The target is a DNA-binding NarL/FixJ family response regulator from Methylobacterium brachiatum.

Target sequence: MMGPATTGVPNLTAVEVAVLRRAVGGLAEKEIATELGLCRQSVGRHLRRIRNKAGITTLQSRRPLVLLARRLGLEPT

Starting antibody Fv, numbered sequentially along each chain: VH: QVQLQESGPGLVKPSETLSLTCTVSGGSIRNRFDPWTWIRQSPGKGLEWIGHIRYNGNTNYNPSLKSRLTISIDTSKTQFSLKLSSVTAADTAIYYCVRVNEGSLLDIWGQGTMVTVSS VL: DIQMTQSPSSLSASVGDRVTITCQASQDVNDDLNWYQQKPGKAPKLLIYDASTLQTGVPSRFSGSGSGTDFTFTISSLQPEDIATYFCQHDWIFPLAFGGGTKVEIK

A model of the two together, with the target as the first chain:
Amino acid sequence: MMGPATTGVPNLTAVEVAVLRRAVGGLAEKEIATELGLCRQSVGRHLRRIRNKAGITTLQSRRPLVLLARRLGLEPT
Amino acid sequence: QVQLQESGPGLVKPSETLSLTCTVSGGSIRNRFDPWTWIRQSPGKGLEWIGHIRYNGNTNYNPSLKSRLTISIDTSKTQFSLKLSSVTAADTAIYYCVRVNEGSLLDIWGQGTMVTVSS
Amino acid sequence: DIQMTQSPSSLSASVGDRVTITCQASQDVNDDLNWYQQKPGKAPKLLIYDASTLQTGVPSRFSGSGSGTDFTFTISSLQPEDIATYFCQHDWIFPLAFGGGTKVEIK
Repeated sequence: MMGPATTGVPNLTAVEVAVLRRAVGGLAEKEIATELGLCRQSVGRHLRRIRNKAGITTLQSRRPLVLLARRLGLEPT
Repeated sequence: QVQLQESGPGLVKPSETLSLTCTVSGGSIRNRFDPWTWIRQSPGKGLEWIGHIRYNGNTNYNPSLKSRLTISIDTSKTQFSLKLSSVTAADTAIYYCVRVNEGSLLDIWGQGTMVTVSS
Repeated sequence: DIQMTQSPSSLSASVGDRVTITCQASQDVNDDLNWYQQKPGKAPKLLIYDASTLQTGVPSRFSGSGSGTDFTFTISSLQPEDIATYFCQHDWIFPLAFGGGTKVEIK
């Protein structure tokens, strides 16, 4: 039985983790799409889901994603 | 009180390899998140990001230099280095090593070292 | 790759003047735009990050604004110690890139 997912740390899917690590590593959405075998629009949707799950609503900068990855222990790729 | 210091030859002949070392003091080089960066500055091109290396050895290189460029890290000596092969006069510049903070801020710079490529 | 176009390349102003520098990115960089000050013989120093956030210890006369492709850096009241070259830089995607710089001098 899984407990609630509301501990203040977002639960990212495996694809979201893969996308996040590359985005914070500085790859453009097109490059991420190529590496993961996704279309560019799908990468954009995953990034929006990541931001929503993390409560990132006010700034569009990359730095909130960098801090999220660090909090989750996810090294950039 | 992290400090960075560039070292290496100030004069390099054309077609040879430029080799620089950055020594990190007053802090750890073992940050697994933030990369260690090389940037150069010349009168013709201004400030140019060369590339960076993370503690785990992962690198990203400026595409303009990638075919001639190697950045490496030696955690036992708290150093990271730059090798640029087949240099020309266009590679004459001041070379800076730079600490990145929080994934994108170039907040601590070495003092810079002048490298002249002269035939 | 993203090019940063900075203007003007140089300017002269009097102490107390308002100074404005602009920076244009060839592609949308959201808020991932930084400003640096470089004094002669010194490494650049970060002043502003994320378009408008002042680095710790930077005087409040410095400010930045903009988002997307068009950015502005302002010194509200120029001081003698502000003689320097100023650079914008995006950190949205690799390769990172800098503007060509603006040399600020006192009349």

All structures and binding effects here are computer predictions, not measurements.

## Round 1: light-chain F94L

Light-chain Phe94, in CDR-L3, rests against target Gly25 and Gly26, with a backbone hydrogen bond to Gly26. Does F94L hurt binding?

No, it is predicted to help greatly, and this design becomes the parent sequence. Leu94 keeps the Gly26 contacts, while heavy-chain Tyr55 replaces Asn56 in hydrogen bonding to target Glu75. Leucine may fit this glycine-lined turn more easily than a bulky ring.

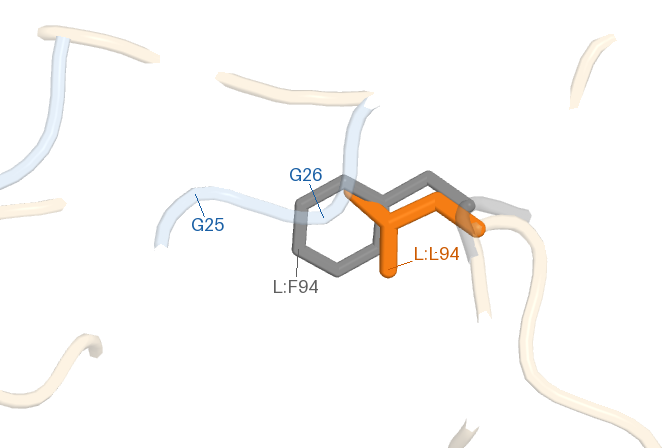
Light-chain F94L beside target Gly25 and Gly26, with the old side chain gray, the new one orange and target residues blue. These views use one predicted model apiece and draw its polar contacts as dashes; only those that persist from model to model count as bonds in the text.

## Round 2: light-chain D31M/I93E

Light-chain Asp31, in CDR-L1, hydrogen bonds to the target's Gln60 backbone and touches Ser61; Ile93 leans on target Ala28. Does D31M/I93E improve recognition of the target?

No, predicted recognition worsens sharply, so both edits are dropped. Met31 finds no lasting partner and Glu93 only grazes Ala28. Losing either the polar anchor or the hydrophobic contact could be responsible.

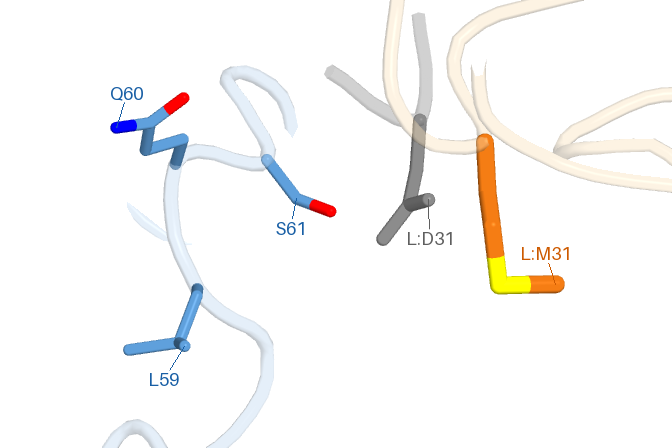
Light-chain D31M near target Leu59, Gln60 and Ser61.

## Round 3: heavy-chain R32T, light-chain D31H

Heavy-chain Arg32, in CDR-H1, forms a salt bridge with target Glu75 and a hydrogen bond to the Gly73 backbone. Light-chain Asp31 holds the target's Gln60–Ser61 loop. Does R32T/D31H reduce how well the binder holds on?

Yes, the predicted hold is reduced, and the parent sequence stays. Thr32 touches Glu75 but makes neither bond, and His31 has no consistent contact. Both edits remove polar links, so neither can be blamed alone.

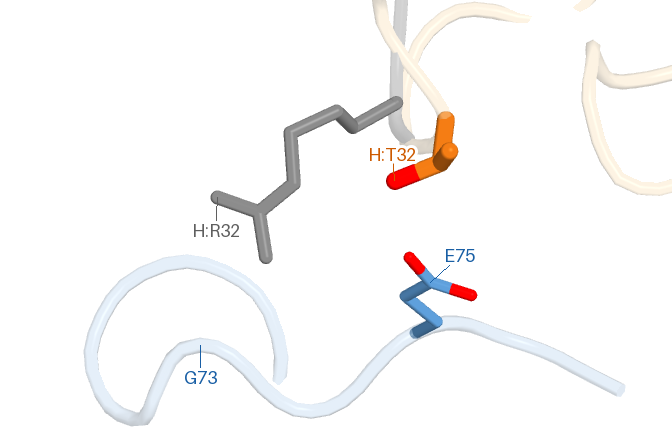
Heavy-chain R32T beside target Gly73 and Glu75.

## Round 4: heavy-chain R32E

Heavy-chain Arg32 offers a positive charge to target Glu75. If we swap in R32E, does the binder hold on any differently?

Yes, it is predicted to lose much of its hold, and the edit is discarded. The binder cannot be placed reliably on the target, plausibly because Glu32 and Glu75 repel each other.

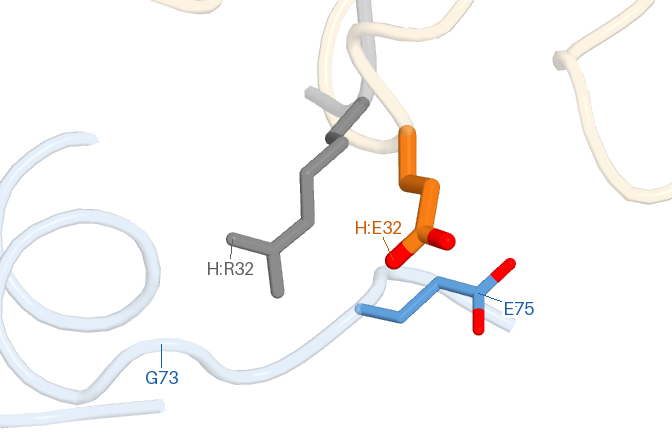
Heavy-chain R32E with target Gly73 and Glu75.

## Round 5: light-chain D32N/W92K

Light-chain Asp32 touches target Ser61 and Arg62 and hydrogen bonds to the Arg62 backbone. Trp92 lies against Arg62 and bonds to it through its own backbone. In which direction, if any, does D32N/W92K move binding?

Upward: predicted binding improves, and both edits enter the parent sequence. Asn32 bonds to the backbones of Gln60 and Arg62, while Lys92 only brushes those residues. Light-chain Asn30 and Asp31 add hydrogen bonds along the same target loop. This richer network may explain the gain, though the two edits are not separated here.

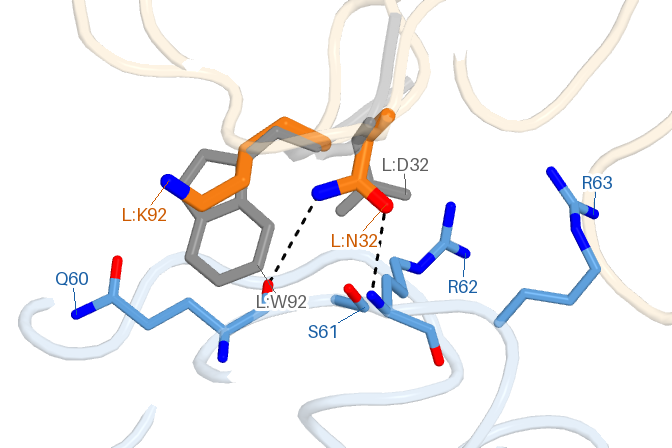
Light-chain D32N/W92K near target Gln60, Ser61, Arg62 and Arg63.

## Round 6: heavy-chain F33E

The ring of heavy-chain Phe33, in CDR-H1, sits against target Arg70, Gly73 and Glu75, where a helix gives way to a loop. Does F33E hurt binding?

Yes, predicted binding suffers badly, and the edit is dropped. No dependable bound arrangement emerges. Glutamate probably cannot replace the ring's broad surface, and it brings negative charge close to Glu75.

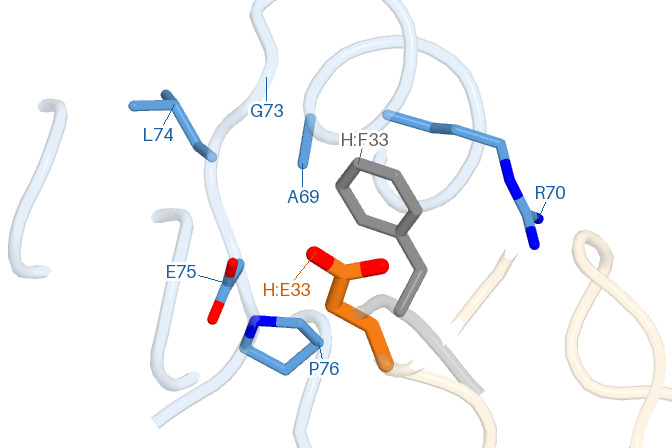
Heavy-chain F33E laid onto the earlier design's pose, near target Arg70, Gly73 and Glu75.

## Round 7: heavy-chain N58M

Heavy-chain Asn58, in CDR-H2, hardly reaches Thr77, the last residue of the target sequence. Does N58M improve recognition?

No; predicted recognition is essentially unaffected, and Asn58 stays. Met58 does settle against Thr77, but contact with a presumably mobile chain end seems worth little.

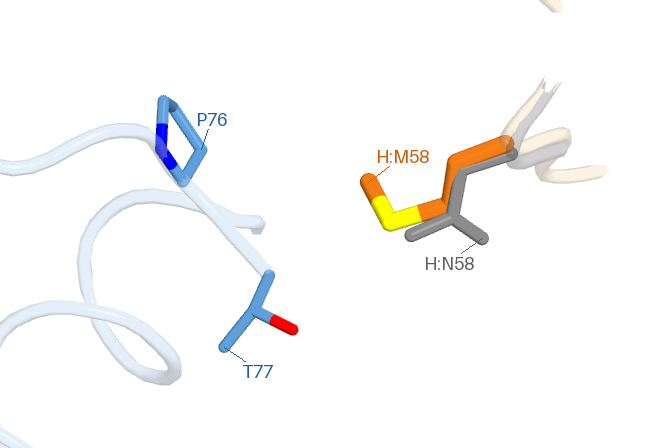
Heavy-chain N58M beside target Pro76 and Thr77.

## Round 8: heavy-chain F33Q

Heavy-chain Phe33 spans target Arg70, Gly73 and Glu75. Does F33Q loosen the binder's hold?

Yes, the predicted hold is much reduced, so Phe33 remains. Gln33 touches only Arg70, and neighboring Arg32 loses its bond to target Gly73. Glutamine is neutral, which suggests that losing the ring is costly even without added charge.

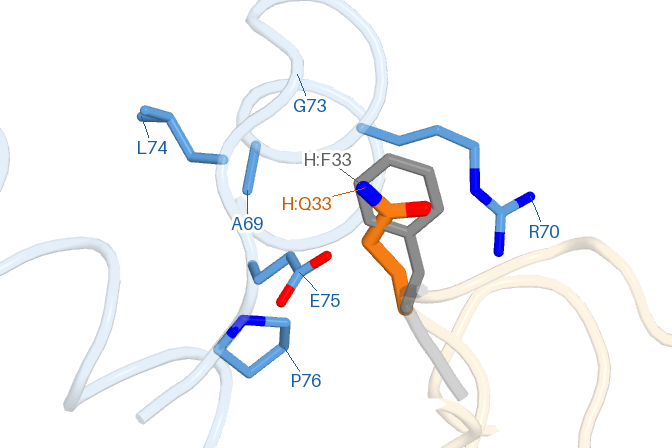
Heavy-chain F33Q near target Arg70, Gly73 and Glu75.

## Round 9: heavy-chain F33N

Heavy-chain Phe33 covers the target's Arg70–Glu75 patch with a flat face. With F33N swapped in, does the binder hold on any differently?

Yes, its predicted hold falls steeply, and the edit is set aside. Asn33 keeps no stable contact, and the binder moves on the target. A short polar side chain probably leaves the patch unfilled.

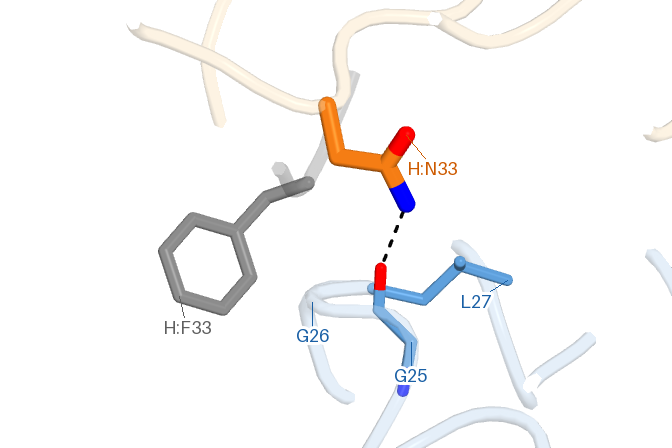
Heavy-chain F33N, with the old binder laid onto the new pose and target Gly25, Gly26 and Leu27 drawn.

## Round 10: heavy-chain F33Y

Heavy-chain Phe33 meets target Arg70, Gly73 and Glu75 through its ring. For F33Y, which way does binding go?

Neither way: predicted binding is about the same, and the parent sequence keeps Phe33. Tyr33 still lies against Arg70 and Glu75. The aromatic ring appears to be what counts, with the hydroxyl adding nothing evident.

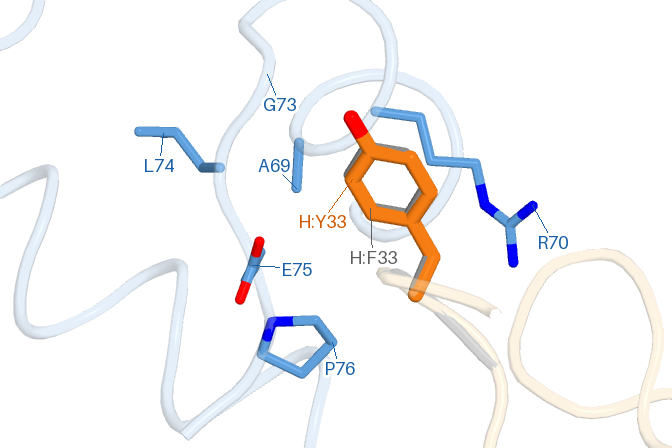
Heavy-chain F33Y near target Arg70, Gly73 and Glu75.

## Round 11: heavy-chain R32K

Heavy-chain Arg32 pairs with target Glu75 and bonds to the Gly73 backbone. Does R32K hurt binding?

No, predicted binding is essentially unchanged, and Arg32 is retained. Lys32 lies along Glu75 without either bond. Given the result with glutamate, a positive charge nearby seems more important than arginine's exact geometry.

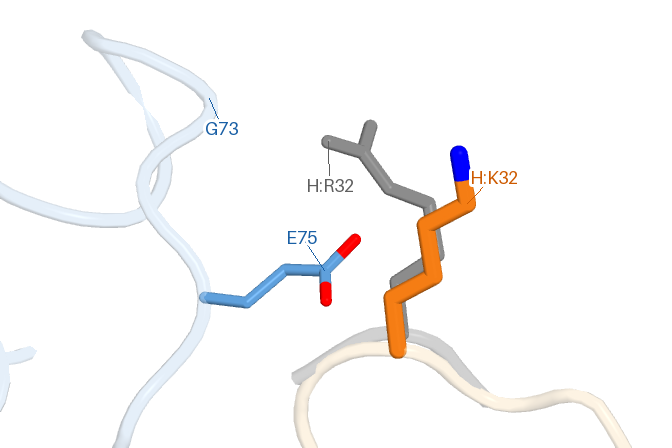
Heavy-chain R32K beside target Gly73 and Glu75.

## Round 12: heavy-chain S104V

Heavy-chain Ser104, in CDR-H3, hydrogen bonds to Arg63 on a target helix. Does S104V improve recognition?

Yes, predicted recognition improves greatly, and Val104 joins the parent sequence. Valine nestles against both Arg62 and Arg63, and heavy-chain Glu102 also closes in on Arg63. Arginine has a hydrocarbon stem beneath its charged tip, and covering two such stems may outweigh the lost hydrogen bond.

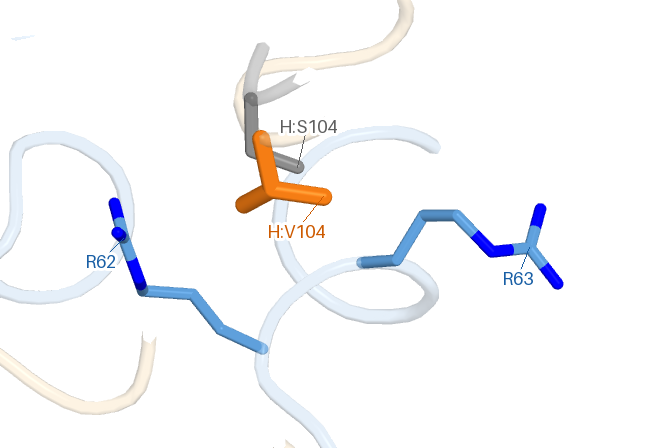
Heavy-chain S104V beside target Arg62 and Arg63.

## Round 13: light-chain N30D

Light-chain Asn30, in CDR-L1, rests against target Gln60. Does N30D reduce the binder's hold?

No, the predicted hold is about the same, and Asn30 stays. The similarly shaped Asp30 makes the same contact, and its charge appears to matter little.

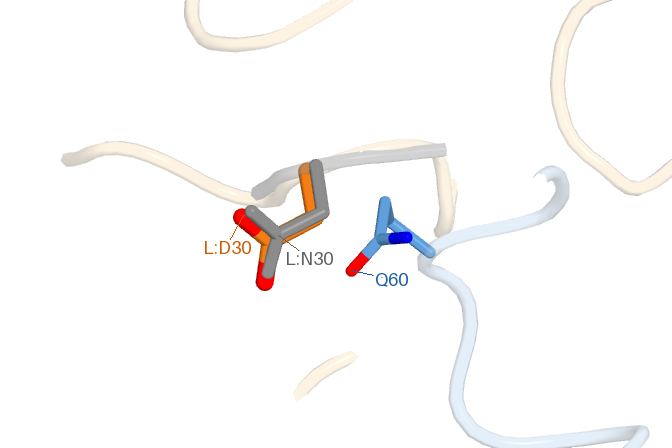
Light-chain N30D beside target Gln60.

## Round 14: light-chain L94M

Light-chain Leu94 touches target Gly26 and bonds to it backbone to backbone. If we swap in L94M, does the binder hold on any differently?

Not really; the prediction is much as before, so Leu94 remains. Met94 preserves both contacts, suggesting that another flexible hydrophobic side chain of similar size serves equally well.

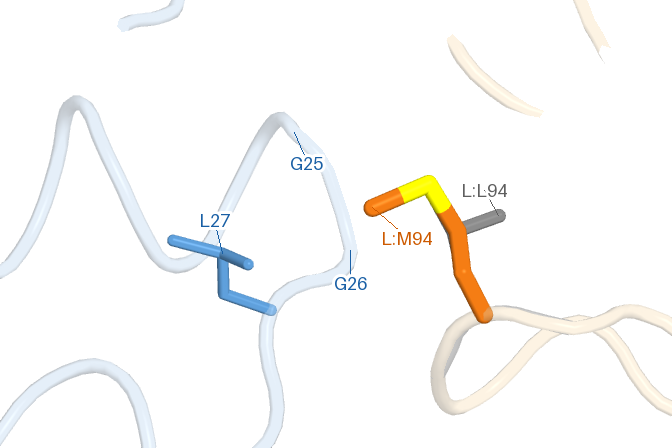
Light-chain L94M near target Gly25, Gly26 and Leu27.

## Round 15: light-chain N30V/L94V

Light-chain Asn30 contacts target Gln60, and Leu94 contacts target Gly26. In which direction, if any, does N30V/L94V move binding?

Downward: predicted binding deteriorates sharply, and neither edit is kept. Both valines retain the old contacts, but light-chain Asp31 lets go of Gln60 and heavy-chain Tyr55 loses its bond to target Glu75. Branching close to the backbone may disturb either binder loop; which edit matters is unresolved.

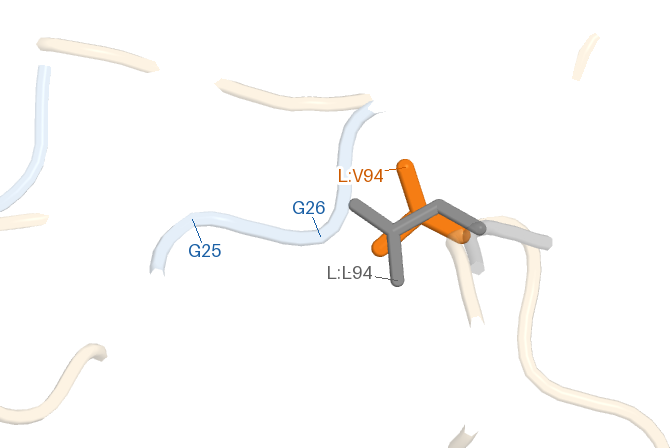
Light-chain L94V beside target Gly25 and Gly26.

## Round 16: light-chain K92W

In the current parent sequence, light-chain Lys92 hydrogen bonds to target Arg62 through its backbone. Does K92W, which restores the starting residue, hurt binding?

Yes, it is predicted to hurt, so Lys92 stays. Trp92 makes the same bond, and the contacts do not explain the difference. The result does suggest that lysine contributed to the gain in round 5.

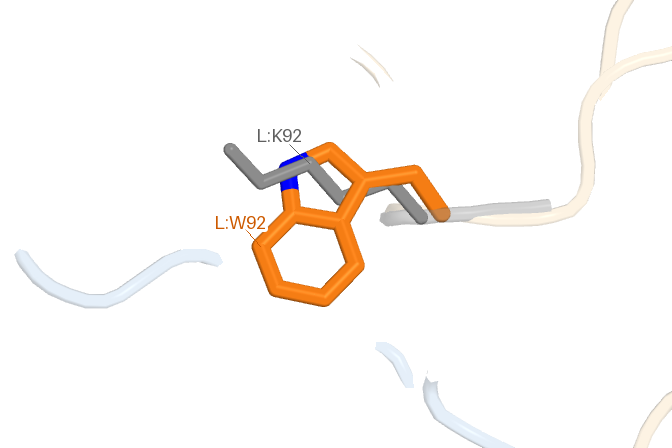
Light-chain K92W, with no target residue close enough to be drawn.

## Round 17: heavy-chain V104D

Heavy-chain Val104 lies against target Arg62 and Arg63. Does V104D improve recognition?

No, predicted recognition worsens, and valine is kept. Asp104 forms salt bridges with target Arg62 and Arg70 and touches Val66, but heavy-chain Glu102 loses its salt bridge to Arg63. The new ion pairs may not repay that loss and the cost of stripping water from aspartate.

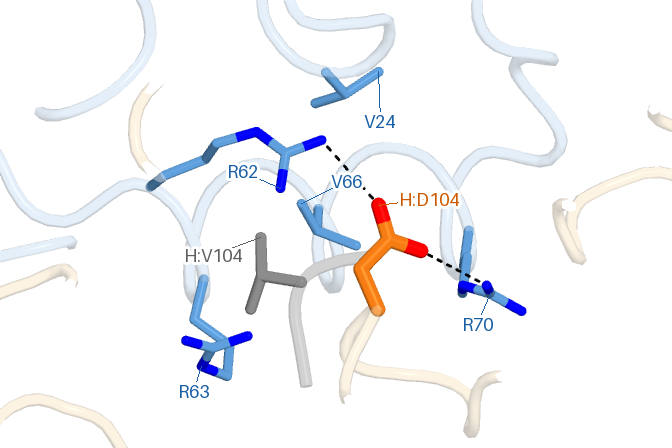
Heavy-chain V104D among target Arg62, Arg63, Val66 and Arg70.

## Round 18: heavy-chain L105R, light-chain D91L

Heavy-chain Leu105 presses against target Arg63, and the backbone of light-chain Asp91 bonds to target Arg62. Does L105R/D91L reduce the binder's hold?

Yes, the predicted hold is reduced, and both edits are dropped. Arg105 scarcely reaches Arg63, Leu91 keeps the backbone bond, and heavy-chain Val104 loses touch with Arg62. Both edits make the binder more positive beside these arginines, which may be unfavorable, but their effects cannot be separated.

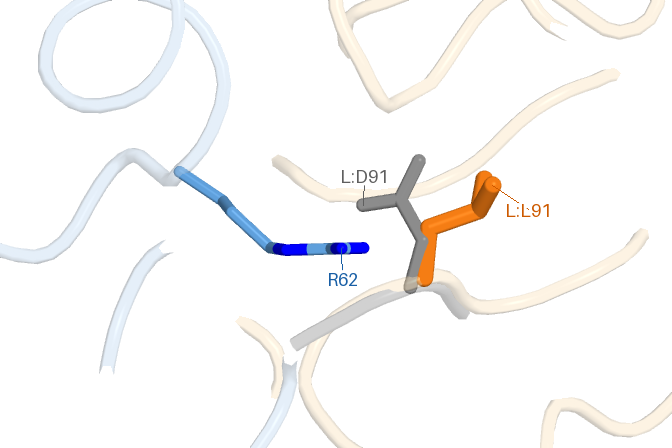
Light-chain D91L beside target Arg62.

## What does this target want from a binder?

The best design carries heavy-chain S104V and light-chain D32N/W92K/F94L, and it is predicted to bind far better than the start.

Final sequence: VH: QVQLQESGPGLVKPSETLSLTCTVSGGSIRNRFDPWTWIRQSPGKGLEWIGHIRYNGNTNYNPSLKSRLTISIDTSKTQFSLKLSSVTAADTAIYYCVRVNEGVLLDIWGQGTMVTVSS VL: DIQMTQSPSSLSASVGDRVTITCQASQDVNDNLNWYQQKPGKAPKLLIYDASTLQTGVPSRFSGSGSGTDFTFTISSLQPEDIATYFCQHDKILPLAFGGGTKVEIK

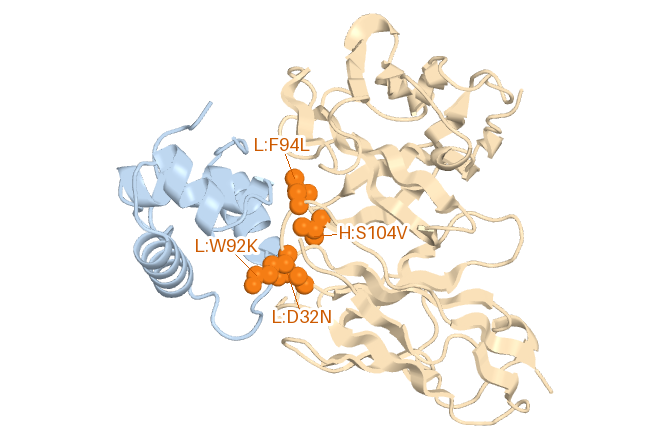
The whole final complex, target pale blue and binder pale orange, with side chains that differ from the start as orange spheres.

At the target's Arg70–Glu75 patch, the predictions favor an aromatic ring at heavy-chain 33 and arginine or lysine at heavy-chain 32, with heavy-chain Asp34 pairing with Arg70. They disfavor glutamate at 32, and glutamate, glutamine or asparagine at 33.

At target Arg62 and Arg63, they favor hydrophobic valine at heavy-chain 104 over serine or aspartate. Heavy-chain Leu105 also covers Arg63, while heavy-chain Glu102 and light-chain Asp50 supply salt bridges.

Along the target's Leu59–Arg62 stretch, the favored design uses small polar residues at light-chain 30 to 32, and lysine does better than tryptophan at light-chain 92. Asp31 looks worth keeping, though it was only replaced alongside other edits. At target Gly26, leucine or methionine is preferred to phenylalanine at light-chain 94.

Extra contacts alone are a poor guide: neither reaching target Thr77 nor adding salt bridges from heavy-chain 104 improves predicted binding.